The target is a bacterial four-helix bundle protein with the sequence: MQNEKLKARNDIAVQSIEYAVEVIHLCRELQQDGVGRVIGKQFLRSGTSIGANVQEAQGAQSKADFIAKMSIAHKEALESAYWLRLFEKAKVSPAVRLAWLVDETEQLIKILSAILITAKQSKKTV

The starting design is an 86-residue minibinder with the sequence: SMPAKEVMDIVERAFNDNAKLLGLPSDPDGEPARFLKRFLDAIDKYETISEDTFVQINDLAGQYEWDGDDADDVVAKLEKLLKDSQ

Computed backbone of the complex, before any changes:
Amino acid sequence: MQNEKLKARNDIAVQSIEYAVEVIHLCRELQQDGVGRVIGKQFLRSGTSIGANVQEAQGAQSKADFIAKMSIAHKEALESAYWLRLFEKAKVSPAVRLAWLVDETEQLIKILSAILITAKQSKKTV
Amino acid sequence: SMPAKEVMDIVERAFNDNAKLLGLPSDPDGEPARFLKRFLDAIDKYETISEDTFVQINDLAGQYEWDGDDADDVVAKLEKLLKDSQ
């Protein structure tokens, strides 16, 4: 499954869209349970918002705008990690079902953090 | 601490993703690609990187990529950072 992501894994926009597809798939499964459905809506919003904000950052017209959009994407990834941990601890979904999403969320957080660090720490004349 | 190979992957990912967002060319023979190779090769000399050093590594990459600092100066700073962190 991960290997059909034939694009180099060097494209956060592609990675975040593929991540969002799997978020949607899990959230559809959670529709069968009242608690899972309610919490699943929160995860659906946060998990799909990562890529949406990355897309907006691609259109950024300033470094400040880029940082703002990527900061939101990073925040949504952190929230998504929380929901996935909650699904596991509350037994809303088994750990084996969540494994790919948990690992991918962690990777997205690290990549987004690296992108933000490289941009935020620079001293750049506008 | 993080495995250096993981740090290298993340740095390379962030560098290439930033380059795409900045509209920089993806010429594998270009100066940005040569800088990245030198930067990653320096990290590859180590086995593990602390989380604090990881943050500083990414700040250095940004000095080249976003600030336009000299590649030789940035790589030298990286080499000192890595040596001092061990």
């Amino acid at each position: 499954m991960q290997n059909e992501k034939l694009k180099a894994r060097n494209d956060i926009a592609v990675q975040s869209i593929e991540y969002a597809v799997e978020v949607i798939h899990l959230c559809r499964e959670l529709q069968q349970d009242g608690v899972g459905r309610v919490i699943g809506k929160q995860f659906l919003r946060s998990g799909t918002s990562i890529g949406a904000n990355v897309q907006e950052a691609q259109g950024a017209q300033s470094k400040a705008d880029f940082i703002a959009k990527m900061s939101i994407a990073h925040k949504e990834a952190l929230e998504s990690a929380y929901w996935l941990r909650l699904f596991e601890k509350a037994k809303v979904s088994p750990a084996v079902r969540l494994a790919w999403l948990v690992d991918e969320t962690e990777q997205l957080i690290k990549i987004l953090s690296a992108i933000l660090i490289t941009a935020k720490q620079s001293k750049k004349t506008v | 601490s993080m495995p250096a190979k993981e740090v290298m992957d993340i740095v390379e990912r962030a560098f290439n993703d930033n380059a795409k967002l900045l509209g920089l060319p993806s010429d594998p023979d270009g100066e940005p690609a040569r800088f990245l190779k030198r930067f990653l090769d320096a990290i590859d000399k180590y086995e593990t990187i602390s989380e604090d050093t990881f943050v500083q590594i990414n700040d250095l990459a940004g000095q080249y990529e976003w600030d336009g600092d000299d590649a030789d100066d940035v790589v030298a700073k990286l080499e000192k950072l890595l040596k001092d962190s061990q």

The site centres on the target helix that presents K110, I111, A114, I115, I117 and T118. Around it lie a loop bearing N10 and D11, a patch running from Q58 to F66, and a tail beginning at S122. The binder meets this surface mainly through its first and third helices. All structures and changes in binding described here are computed, not measured. Each step mutates the working design, the best binder up to that point, and is judged against it.

The first step is M to R at position 2, and the expectation is that it weakens binding. The methionine, in the binder's opening loop, rests against target K110, whereas the arginine cannot be placed with confidence. Repulsion between two positive side chains is a plausible cause, though without a reliable structure it remains conjecture. Methionine is retained.

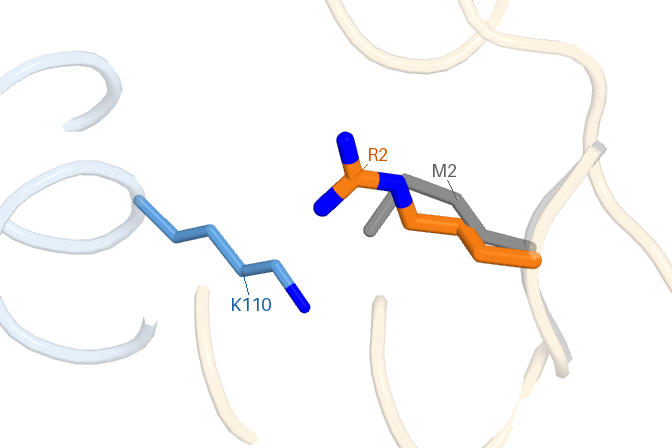
M to R at binder position 2 beside target K110, with the old side chain in gray, the new one in orange and the target in blue. Only one of the repeated predictions is pictured each time, with dashes for its possible hydrogen bonds; the description keeps to bonds found in a majority of the models.

Carrying L to F at position 21, the binder is predicted to bind far more strongly than the working design. The leucine in helix 1 lies against target Q58 and F66; the phenylalanine keeps F66 and trades Q58 for A60 and K63. Nearby, binder D17 leaves target D11 and I12 for I115. Either the new packing or this local rearrangement could contribute, and the mutation is carried forward.

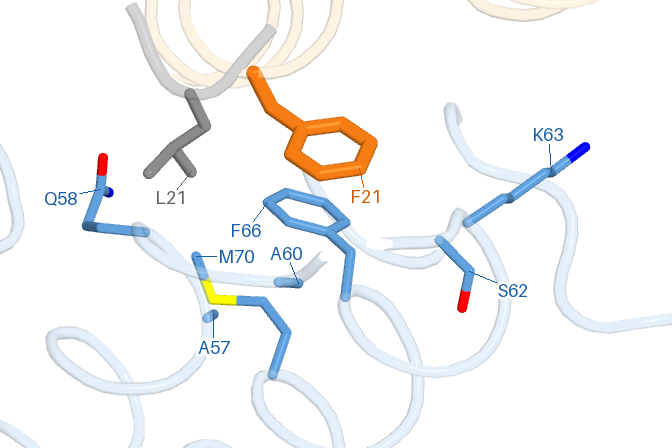
L to F at binder position 21, with target Q58, A60, K63 and F66.

Owing to D to A at position 17 and D to Q at position 59, the modelled complex strengthens. The alanine in helix 1 still touches target I115 but no longer holds a negative charge near target D11. In helix 3, the aspartate only grazed target I117, while the glutamine lies against both I117 and Q121. Relieved repulsion and fuller packing are both reasonable explanations, which this step cannot separate. Both mutations enter the working design.

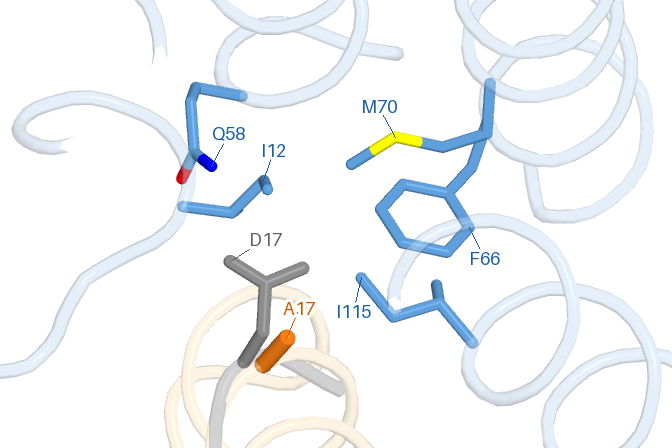
D to A at binder position 17, with target I12, Q58, F66 and I115.

The model suggests that K to V at position 20, together with F to M at position 21, has little effect on recognition of the target. The lysine's glancing contacts with target D11 and Q58 disappear. The methionine keeps target A60, S62 and F66 but loses K63 and V126. Binder W66 meanwhile settles onto target K63, F66 and T118, perhaps compensating. Neither mutation is kept.

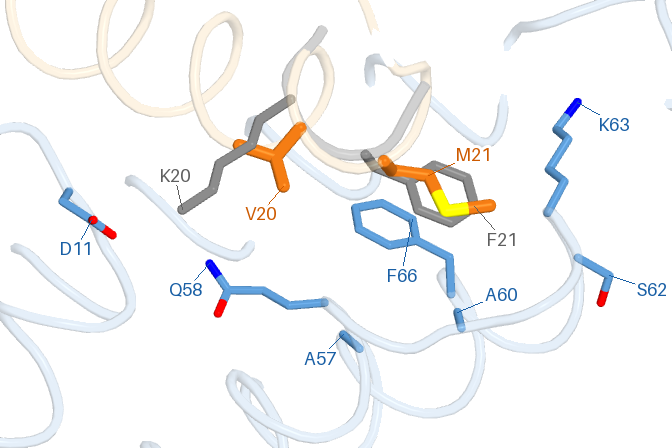
K to V at binder position 20 and F to M at position 21, with target D11, Q58, A60, K63 and F66.

For I to V at position 10, the prediction is that binding stays about the same. Both side chains reach from helix 1 to target K110 and I111, so a slightly smaller branched hydrophobic residue appears sufficient. The working design keeps its isoleucine.

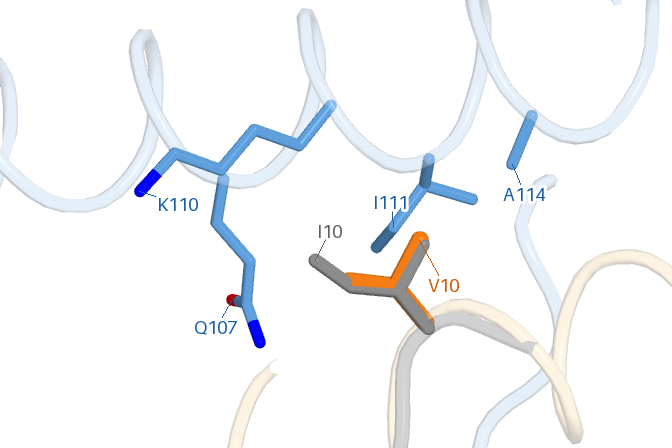
I to V at binder position 10, with target Q107, K110, I111 and A114.

With A to I at position 14 and N to D at position 58, the binder is greatly impaired in predicted binding. The alanine sits against target A114 and I115, and the bulkier isoleucine also meets I111. In helix 3, the aspartate keeps target A114 but loses I117 and a backbone hydrogen bond to T118. The whole binder shifts, and its E6 and I10 part from target K110. Crowding at position 14, a charge against nonpolar surface at position 58, or both may be responsible. The pair is discarded.

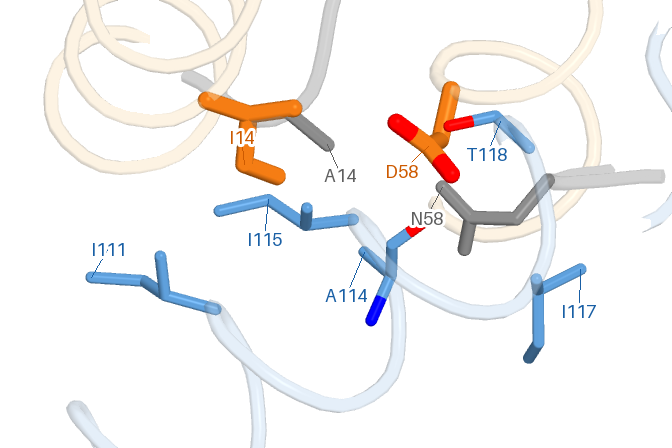
A to I at binder position 14 and N to D at position 58, with target I111, A114, I115, I117 and T118.

Following F to E at position 21, the complex is computed to hold about as well as before. The ring touched target A60, S62, K63, F66 and V126, whereas the glutamate touches only F66. Binder W66 again moves onto target K63, F66 and T118, which may offset the loss. A ring thus seems dispensable in this background, and the contacts do not explain why glutamate matches phenylalanine when leucine earlier fell so far short. Phenylalanine stays.

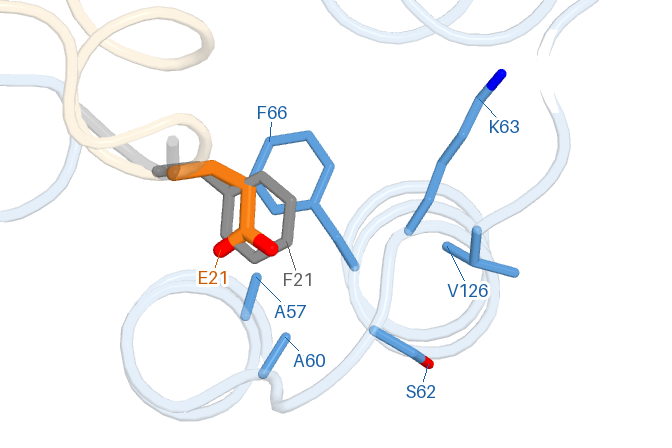
F to E at binder position 21, with target A60, S62, K63, F66 and V126.

The model indicates that I to E at position 10, combined with F to L at position 21, severely hinders recognition. The glutamate still lies against target K110 and I111, but now brings a carboxylate to that hydrophobic isoleucine. The leucine retains only target A60 and F66. Partly burying a charge is generally costly, but leucine has already fared poorly at position 21, so the loss cannot be assigned to the glutamate alone. The working design is unchanged.

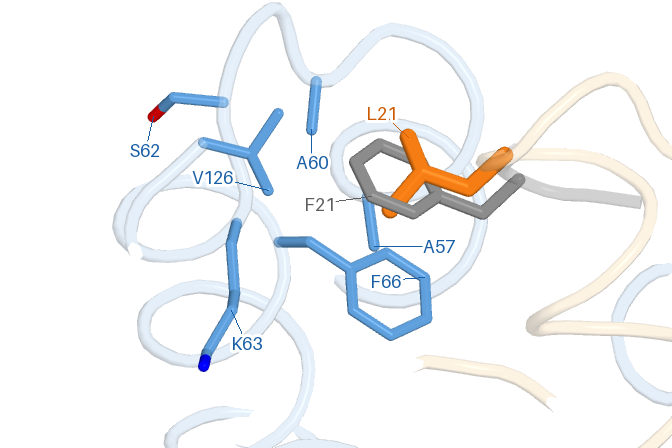
F to L at binder position 21, with target A60, S62, K63, F66 and V126.

The next step, E to W at position 12 with F to Q at position 54, is expected to weaken binding. In helix 1, a salt bridge to target K7 gives way to tryptophan packing against N10. In helix 3, the phenylalanine brushed target K110 and A114, and the glutamine makes no lasting contact. The lost charge pair may matter, as may the support that a hydrophobic ring can give the binder's own fold. Neither mutation is adopted.

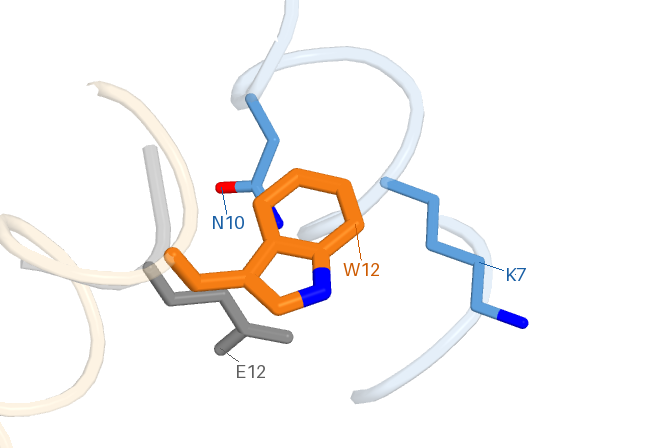
E to W at binder position 12, with target K7 and N10.

Bearing L to A at position 22, the binder is predicted to bind less well than the working design. The leucine extends from helix 1 to K124 and T125 in the target's tail, while the alanine finds no stable partner. Neighbouring binder F21 also loses target K63. Alanine is probably too short to hold this edge of the site, and leucine remains.

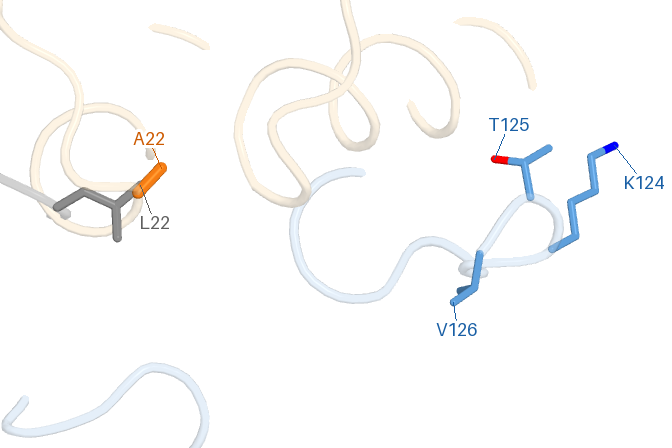
L to A at binder position 22, with target K124, T125 and V126.

As a result of D to Y at position 9, the complex is computed to strengthen. The aspartate in helix 1 scarcely reached target N10, whereas the tyrosine hydrogen-bonds to target Q15 and leans on Q107. A long aromatic side chain with a polar tip seems well suited to these glutamines. Other hydrogen bonds rearrange: binder R13 releases target Q15, for example, while binder N16 engages the backbone of target N10 and the backbone of binder G62 engages target Q121. The tyrosine joins the working design.

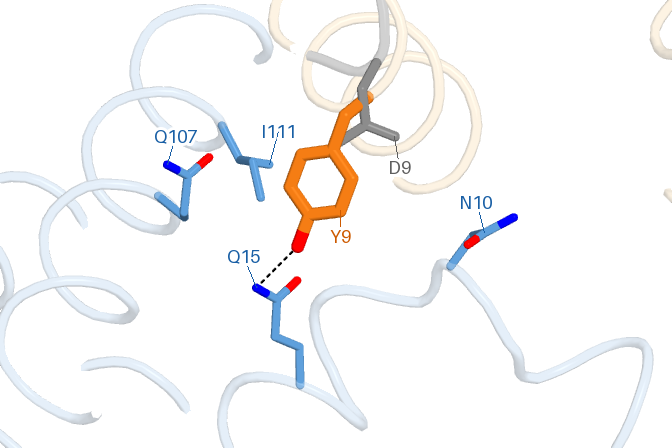
D to Y at binder position 9, with target N10, Q15, Q107 and I111.

According to the model, E to D at position 6 leaves recognition essentially unaffected. The glutamate in helix 1 forms a salt bridge with target K110, and the shorter aspartate makes no persistent contact. The bridge apparently contributes little, as is common for charge pairs exposed to water. Glutamate is kept.

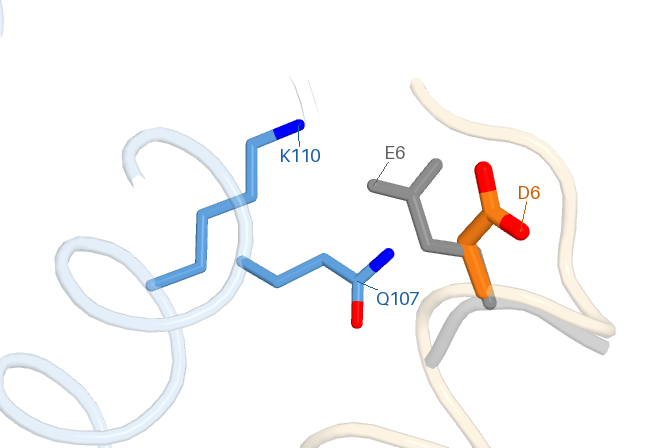
E to D at binder position 6, with target Q107 and K110.

The prediction for G to T at position 62 is weaker binding. The glycine in helix 3 hydrogen-bonds through its backbone to target Q121. The threonine instead bonds to the backbone of target T118 and presses against T118, Q121 and S122. Further along the helix, however, binder V55 loses target I117 and binder N58 loses target A114, suggesting that the added bulk props the helices apart. Glycine remains.

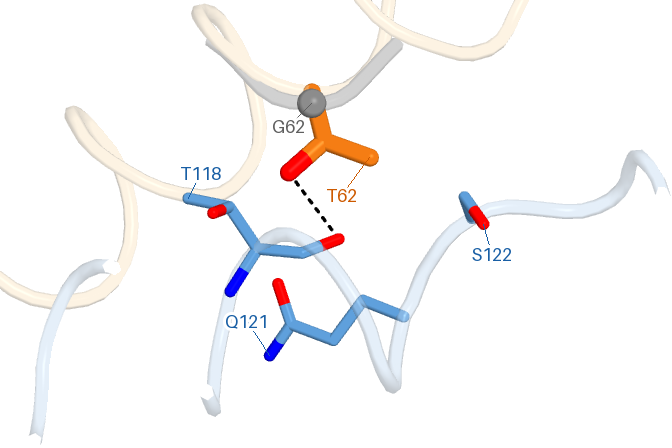
G to T at binder position 62, with target T118, Q121 and S122.

Carrying W to F at position 66, the binder is about level with the working design in predicted binding. The smaller ring in helix 3 preserves the tryptophan's contacts with target K63, T118 and A119, while giving up the target's F66 and S122. The shared contacts appear to be enough. Tryptophan is retained.

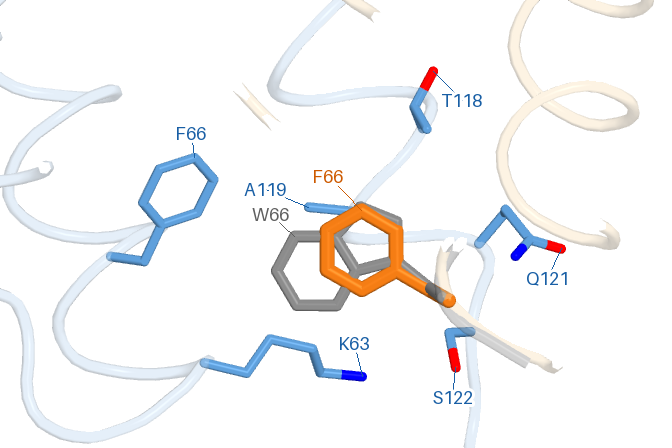
W to F at binder position 66, with target K63, F66, T118, A119 and S122.

Owing to N to L at position 58, the modelled complex weakens. Like the asparagine, the leucine lies against target A114 and I117, but the backbone hydrogen bond to T118 is replaced by simple packing. Binder Y9 also loses target Q107. The same hydrogen bond vanished in the aspartate variant, so asparagine may support a geometry that added hydrophobicity cannot replace. It stays in the working design.

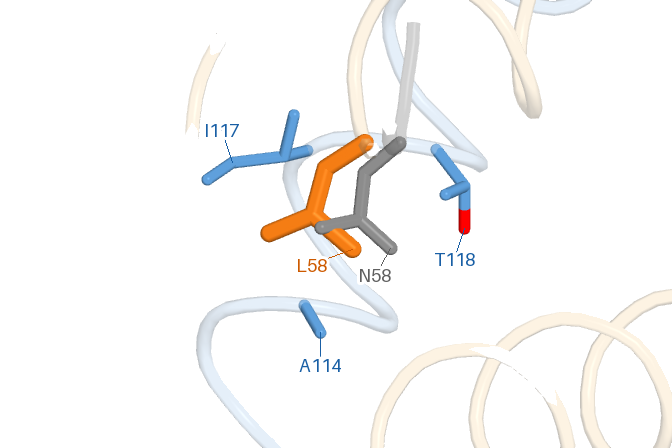
N to L at binder position 58, with target A114, I117 and T118.

The model suggests that E to L at position 6 makes little difference to recognition. The salt bridge to target K110 becomes a packing contact with the same lysine, whose long hydrocarbon stem can accommodate a nonpolar neighbour. As with aspartate, losing the bridge carries no evident cost. The mutation is not carried forward.

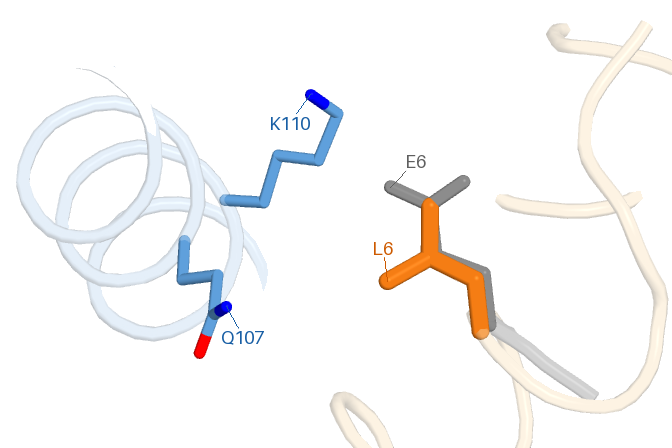
E to L at binder position 6, with target Q107 and K110.

The best design overall combines D to Y at position 9, D to A at position 17, L to F at position 21 and D to Q at position 59. It is predicted to bind far better than the starting design, and its interface is modelled with confidence. Its sequence is: SMPAKEVMYIVERAFNANAKFLGLPSDPDGEPARFLKRFLDAIDKYETISEDTFVQINQLAGQYEWDGDDADDVVAKLEKLLKDSQ

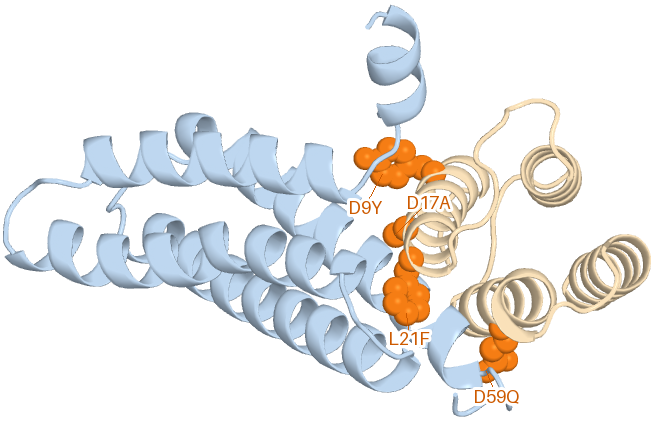
The whole final complex, with the target in pale blue, the binder in pale orange and the side chains that differ from the start as orange spheres.

Taken together, the predictions favour a binder that fits closely along the target helix from K110 to Q121. In binder helix 1, this means isoleucine or valine at position 10 and alanines at positions 14 and 17, facing target I111, A114 and I115. In helix 3, it means asparagine at 58, glutamine at 59, glycine at 62 and either tryptophan or phenylalanine at 66. The preferences at 14, 17 and 59 rest on paired mutations and are less certain.

Around this core, the predictions favour tyrosine at binder position 9, reaching target Q15 and Q107, and leucine at 22, reaching the target's tail. At binder position 21, phenylalanine is much preferred to leucine, although glutamate and, in a paired step, methionine are tolerated. Position 6 is permissive. The substitutions to avoid are arginine at 2, alanine at 22, leucine at 58 and threonine at 62. More tentatively, the predictions also disfavour bulk at 14, acidic residues at 10, 17 or 58, and tryptophan at 12 combined with glutamine at 54.